Mutational analysis of a nanobody designed against coenzyme PQQ synthesis protein D

The target is coenzyme PQQ synthesis protein D from Hydrogenobacter thermophilus, or a domain of it: MIEYEKIPILKKGVVLRETANRKLLLIPEGYIELDDVSWDILRRCDGTKKLGEIIEELKSVYTGDPKIIEEDTLQLLMELKKECLLDFFSS

The starting binder is a 117-residue nanobody: EVQLVESGGGLVQPGGSLRLSCAASGGNANLPRAGWFRQAPGKEREFVAAIYLMAGTTAYADSVKGRFTISADNSKNTAYLQMNSLKPEDTAVYYCAKKTVLNRFDWGQGTLVTVSS

Predicted complex (target, then binder):
Amino acid sequence: MIEYEKIPILKKGVVLRETANRKLLLIPEGYIELDDVSWDILRRCDGTKKLGEIIEELKSVYTGDPKIIEEDTLQLLMELKKECLLDFFSS
Amino acid sequence: EVQLVESGGGLVQPGGSLRLSCAASGGNANLPRAGWFRQAPGKEREFVAAIYLMAGTTAYADSVKGRFTISADNSKNTAYLQMNSLKPEDTAVYYCAKKTVLNRFDWGQGTLVTVSS
Repeated sequence: MIEYEKIPILKKGVVLRETANRKLLLIPEGYIELDDVSWDILRRCDGTKKLGEIIEELKSVYTGDPKIIEEDTLQLLMELKKECLLDFFSS
Repeated sequence: EVQLVESGGGLVQPGGSLRLSCAASGGNANLPRAGWFRQAPGKEREFVAAIYLMAGTTAYADSVKGRFTISADNSKNTAYLQMNSLKPEDTAVYYCAKKTVLNRFDWGQGTLVTVSS
């Protein structure tokens, strides 16, 4: 069950970095190159916004099907949580 | 878990066309980030095309630009690859892929495309 009231935030040691048109997620083991959509989702996971707020912001920016926007966002965040790169906190 | 099933492969003459389909099913069957890859005998699997439904964007390998078109139907959890102006060098097993951010892919079993006169 996804908890839209919780606040997603990247874990300690996991950092977004943009350099020379490359968007990277820096992790202790190296880095992951991000596409533009993944970058845009993760830059909103700064500890200040609930998951539901992030999803609504993305729906206002992207013209895709709102259901697809939500599902893509949830899939990304849950994958990062499974890999211990992101966690969810109560506000 | 997702299951991906490709169809539409076959034998076609140079200059011909084929349309490949990739139907997703199972627990996480949506395809917000779908792609096609191909593998010719004795070669490594290579990127062909991708579609990102959230942003409404597509990407293609240089070798197929202008000839291949990727599309998707959200209501059917299906991605398509329209292949026109086929060449013998397009001969390969074509794989549907569901991409994740960690450079992982869920793969189908593949469908063979043979372009030969």

Residues are numbered sequentially along each chain. The target site is largely helical, with acidic Glu71, Asp72, Glu79 and Glu83 set among polar Ser38 and Gln75 and hydrophobic Val37, Ile68, Ile69, Leu76 and Leu80. A strand contributes Ile32 and Glu33, and loops contribute Asp35 and Tyr62. At the outset, the binder's Arg33 in CDR1 forms salt bridges with Asp35 and Asp72, while CDR3 lies along Glu79.

All structures and outcomes here are computed rather than measured. Each candidate is made from, and compared with, the parent, meaning the best design up to that point.

1. K98R and L102F alter CDR3, where the binder's Lys98 grazes target Gln75 and Leu102 rests against Ile32, Glu79 and Glu83. The prediction marks this candidate as probably looser than the parent. No reliable placement emerges; the phenyl ring may fit poorly, but the two mutations cannot be separated.

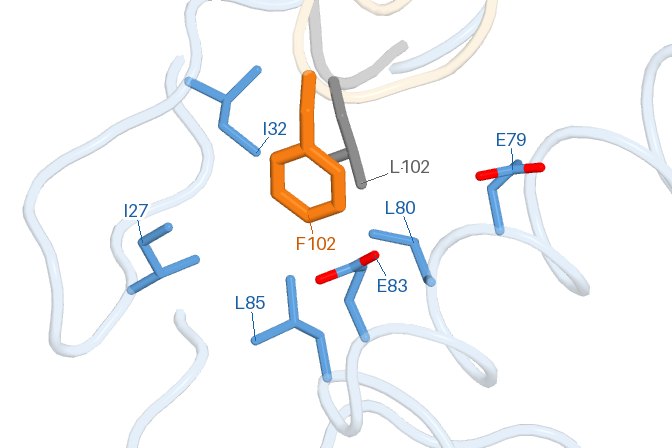
L102F near target Ile32, Glu79 and Glu83, with the old side chain in gray, the new one in orange and target residues in blue. Throughout, dashed lines are the polar contacts of just the one model drawn; the text goes by what most predictions agree on, which may be fewer bonds.

2. M54T and K98H change the binder's Met54 in CDR2, which lies against target Val37, Ile41, Leu58, Tyr62, Ile69 and Asp72, and the peripheral Lys98. Together they are predicted to weaken binding. The binding geometry is uncertain, so contacts cannot show which mutation is responsible.

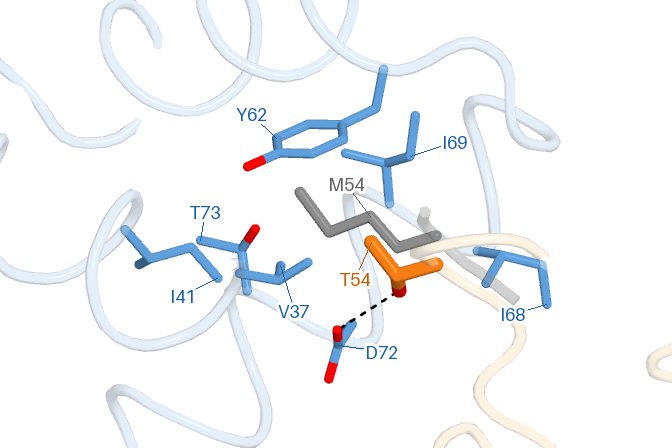
M54T amid target Val37, Ile41, Tyr62, Ile69 and Asp72.

3. P32L replaces a CDR1 proline that sits against target Asp72. It leaves the nanobody an about equally good binder in the model, and the parent stays. Leucine also reaches Ile68 and Glu71, but the binder's Arg33 and Ala55 lose packing on Asp72 and Tyr62, perhaps cancelling the gain.

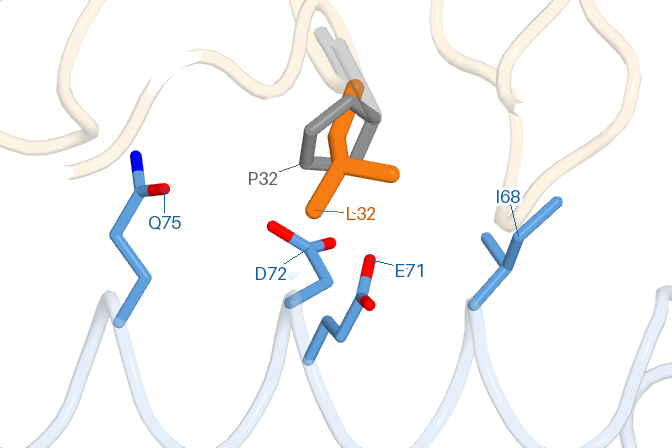
P32L beside target Ile68, Glu71, Asp72 and Gln75.

4. Y52W and R104S change binder residues that only brush target Asp35 and Glu79, respectively. Predicted binding is probably indistinguishable from that of the parent, which is retained. Trp52 hydrogen-bonds to Asp35, while Ser104 makes no lasting contact and the binder's Thr100 loses packing on Glu79. These effects may offset each other.

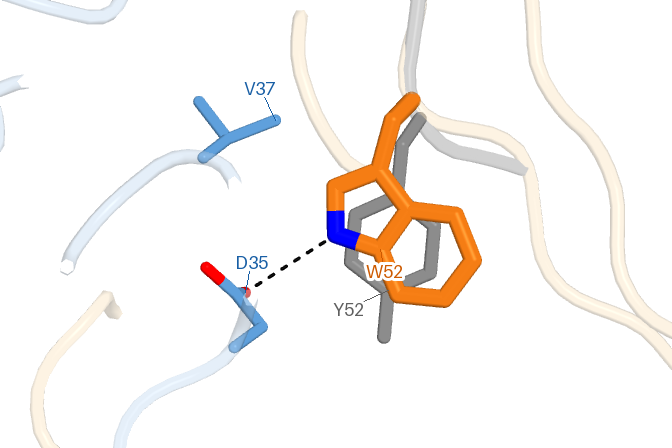
Y52W beside target Asp35 and Val37.

5. P32L returns with V101P. The binder's Pro32 touches target Asp72, while Val101 in CDR3 contacts Leu76 and makes a backbone hydrogen bond to Glu79. The pair is predicted to strengthen binding, and the candidate becomes the parent. Leu32 lies against Glu71 and Asp72; Pro101 rests on Gln75 and Leu76, with a backbone hydrogen bond to Ser38. Since P32L alone changed little, the proline probably matters, perhaps by stiffening the loop, though it may depend on the leucine.

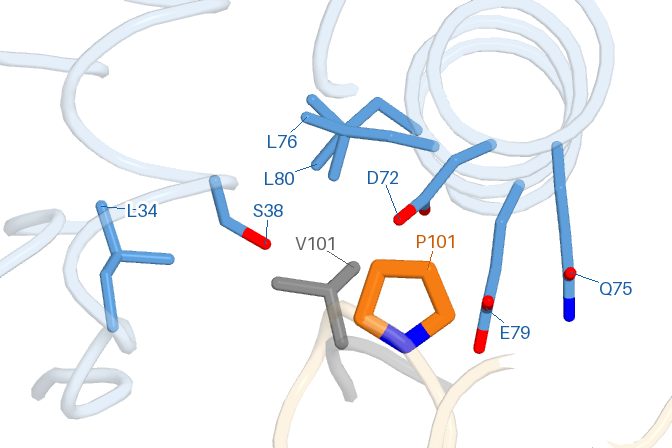
V101P among target Ser38, Gln75, Leu76 and Glu79.

6. T100S removes a methyl group from a CDR3 residue that now only skims target Glu79. The result is a stronger predicted binder, and the mutation is carried forward. Serine touches Glu79 just as lightly, although the binder's Tyr52 settles against Asp35. Local contacts do not explain the gain.

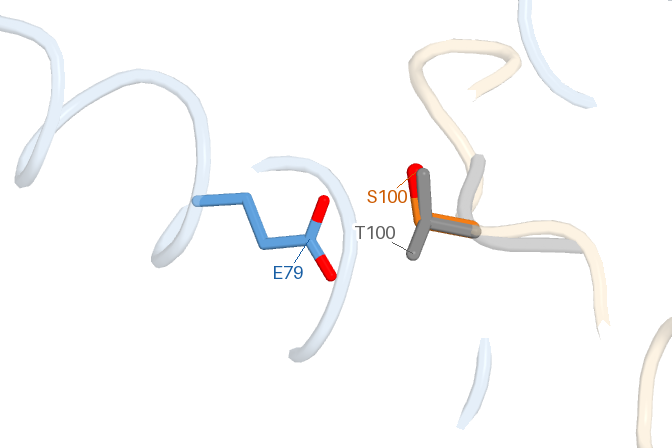
T100S next to target Glu79.

7. M54S shortens the binder's methionine, which still fills the largely hydrophobic patch around target Val37, Ile41, Leu58, Tyr62 and Ile69. The model rates the candidate as probably tighter, making it the new parent. Ser54 keeps contact with Val37 and hydrogen-bonds to Asp72. The binder's Tyr52 gains the same interactions, and Ser100 now bonds to Glu79, although Pro101 loses its bond to Ser38. A small hydroxyl residue may let CDR2 engage Asp72 closely enough to outweigh the lost packing. The similar threonine in candidate 2 was tested only with K98H and in an earlier parent.

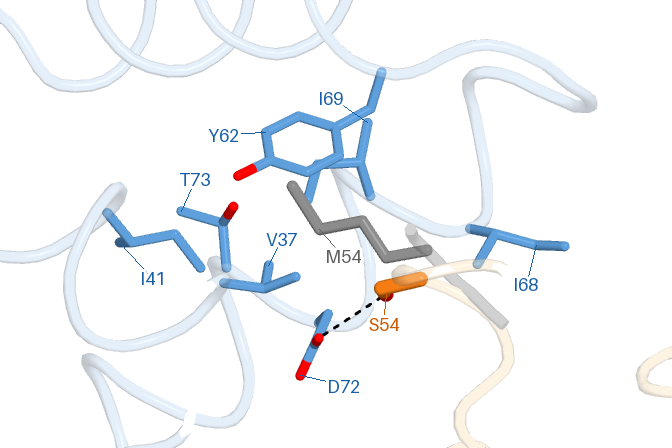
M54S among target Val37, Ile41, Tyr62, Ile69 and Asp72.

8. S54R substitutes arginine for the binder serine that touches target Val37 and bonds to Asp72. It is predicted to weaken binding greatly. No dependable complex is obtained. Although arginine could pair with an aspartate, its long, charged side chain probably cannot be accommodated among the neighbouring hydrophobic residues.

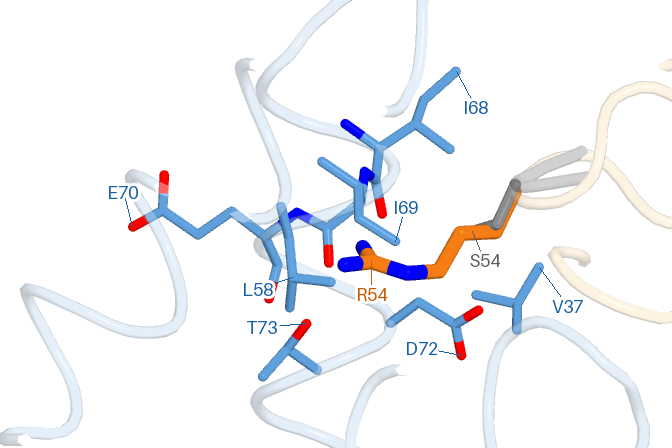
S54R, overlaid on the parent's pose, near target Val37, Leu58, Ile69 and Asp72.

9. L102N changes the binder leucine that now lies against target Glu79 and Leu80. This leaves a far weaker predicted binder, with no settled position on the target. Asparagine is close to leucine in size but polar, suggesting that hydrophobic contact matters here.

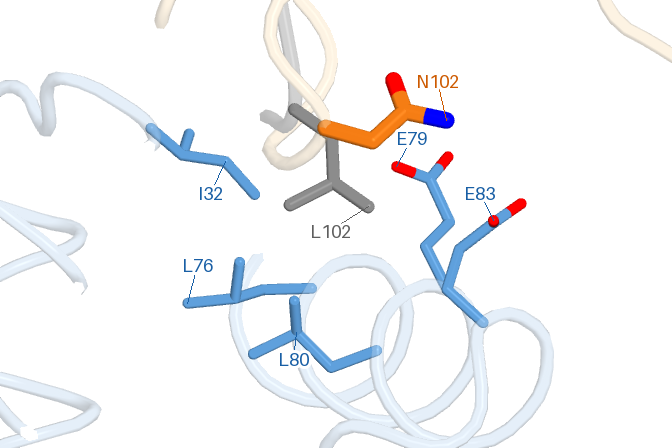
L102N near target Leu76, Glu79, Leu80 and Glu83.

10. L53W and R104K alter the binder's Leu53, at the fringe of target Ile68, and Arg104, which now forms a salt bridge with Glu83. The candidate is computed to be much looser than the parent. Its placement is unresolved. The indole may crowd CDR2, or lysine may reproduce the arginine's pairing poorly.

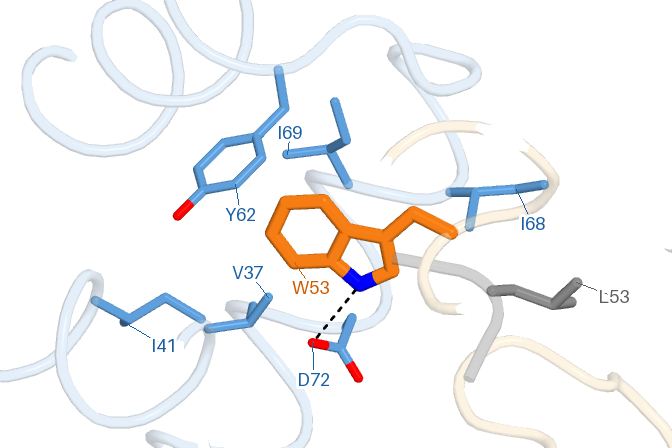
L53W near target Val37, Tyr62, Ile68 and Ile69.

11. N28Q and L32Y modify CDR1, where the binder's Asn28 lightly touches target Gln75 and Glu79, and Leu32 rests on Glu71 and Asp72. They are predicted to weaken binding. Gln28 remains marginal, while Tyr32 reaches Ile68 and hydrogen-bonds to Glu71 but leaves Asp72. The binder's Tyr52 loses its hold on Asp35 and Val37, suggesting a shift that costs more than the new contacts return.

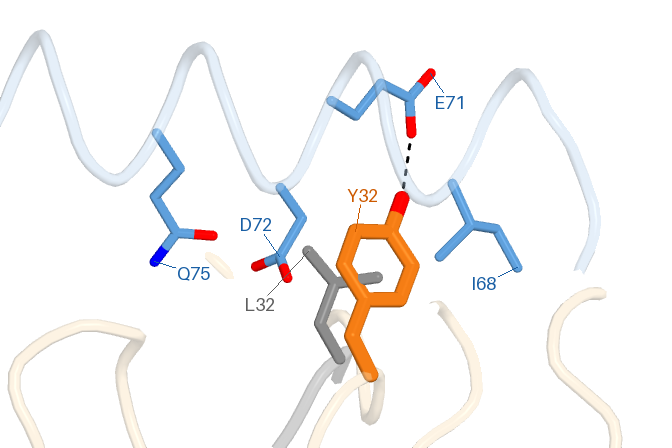
L32Y beside target Ile68, Glu71, Asp72 and Gln75.

12. S54F and N103G replace the binder's Ser54, bonded to target Asp72, and Asn103, bonded to the backbone of Glu33. The nanobody becomes a much weaker binder in the model. Phe54 lies against Val37, Tyr62, Ile68 and Ile69, but both hydrogen bonds disappear, as does that from the binder's Tyr52 to Asp35. Hydrophobic packing apparently does not compensate, though neither mutation is isolated.

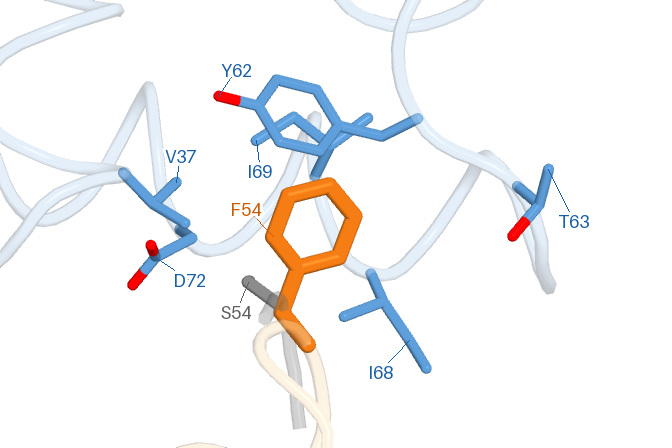
S54F among target Val37, Tyr62, Ile68, Ile69 and Asp72.

13. S100K and L102W enlarge the binder's Ser100, which hydrogen-bonds to target Glu79, and Leu102, which contacts Glu79 and Leu80. Predicted binding is far looser than the parent's. No credible arrangement is found. Either side chain could crowd CDR3 against the helix, despite lysine's complementary charge.

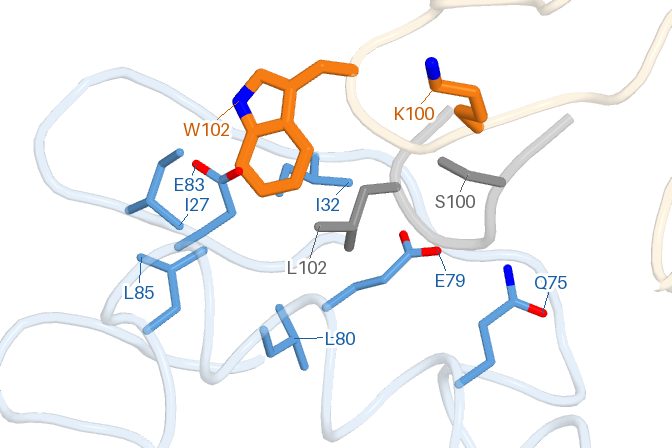
L102W and S100K, overlaid on the parent's pose, near target Ile32, Glu79, Leu80 and Glu83.

14. S100G removes the binder side chain that bonds to target Glu79. It is predicted to weaken binding. Gly100 merely grazes Gln75. The missing hydroxyl is a likely cause, and added loop flexibility may contribute.

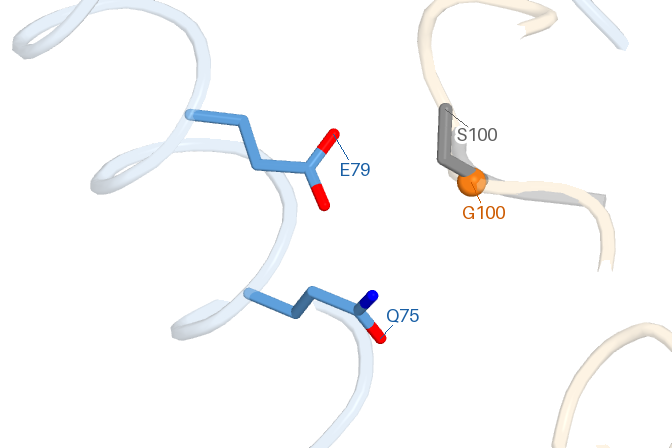
S100G near target Gln75 and Glu79.

15. S54F returns with L102R, changing the binder's contacts with target Val37 and Asp72 and with Glu79 and Leu80. The pair yields a far weaker predicted binder, whose orientation is undetermined. This fits the earlier losses with bulk at position 54 and polarity at 102, without apportioning the effect.

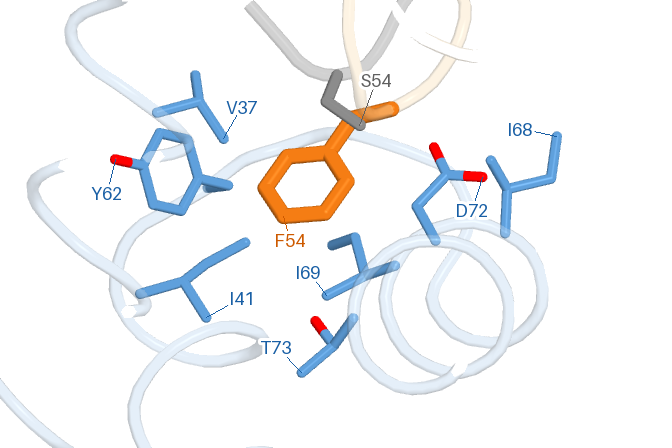
S54F near target Val37, Ile41, Tyr62, Ile69 and Asp72.

16. N103D exchanges an amide for a carboxylate at the binder residue that bonds to the backbone of target Glu33. The computed interaction is much looser than the parent's. Asp103 retains only glancing contact with Glu33. Aspartate lacks the amide's hydrogen-bond donor and is probably repelled by this acidic surface.

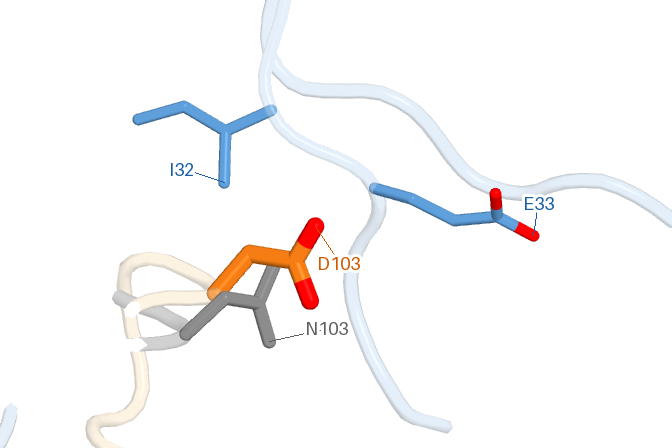
N103D beside target Ile32 and Glu33.

The best design overall is candidate 7, carrying P32L, M54S, T100S and V101P: EVQLVESGGGLVQPGGSLRLSCAASGGNANLLRAGWFRQAPGKEREFVAAIYLSAGTTAYADSVKGRFTISADNSKNTAYLQMNSLKPEDTAVYYCAKKSPLNRFDWGQGTLVTVSS

It is predicted to bind far better than the starting nanobody, although its modelled interface is only moderately confident.

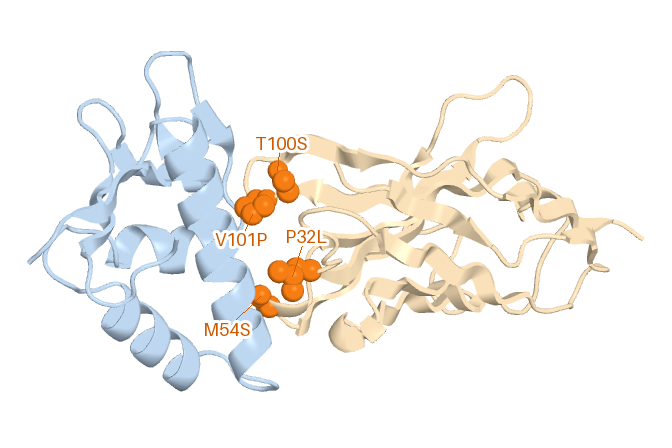
The final complex, with the target in pale blue, the binder in pale orange and side chains that differ from the start as orange spheres.

The predictions favor a binder that meets this target's acidic groups with well-placed hydrogen-bond donors. The binder's Arg33, never varied, pairs with target Asp35 and Asp72, and Arg104 pairs with Glu83. Tyr52 bonds to Asp35 and Asp72. Serine is favored at binder positions 54 and 100, facing Asp72 and Glu79, and a neutral amide at 103, facing the Glu33 backbone. Compact nonpolar residues complete the interface: Pro101 against target Gln75 and Leu76, Leu102 against Glu79 and Leu80, and Leu32, neutral when introduced alone, against Glu71 and Asp72.

The predictions disfavor arginine at binder position 54, glycine at 100, asparagine at 102 and aspartate at 103. Larger aromatic residues at 32, 53, 54 and 102 also fare poorly, though only in paired mutations. On this surface, a close fit appears to count for more than added bulk or positive charge.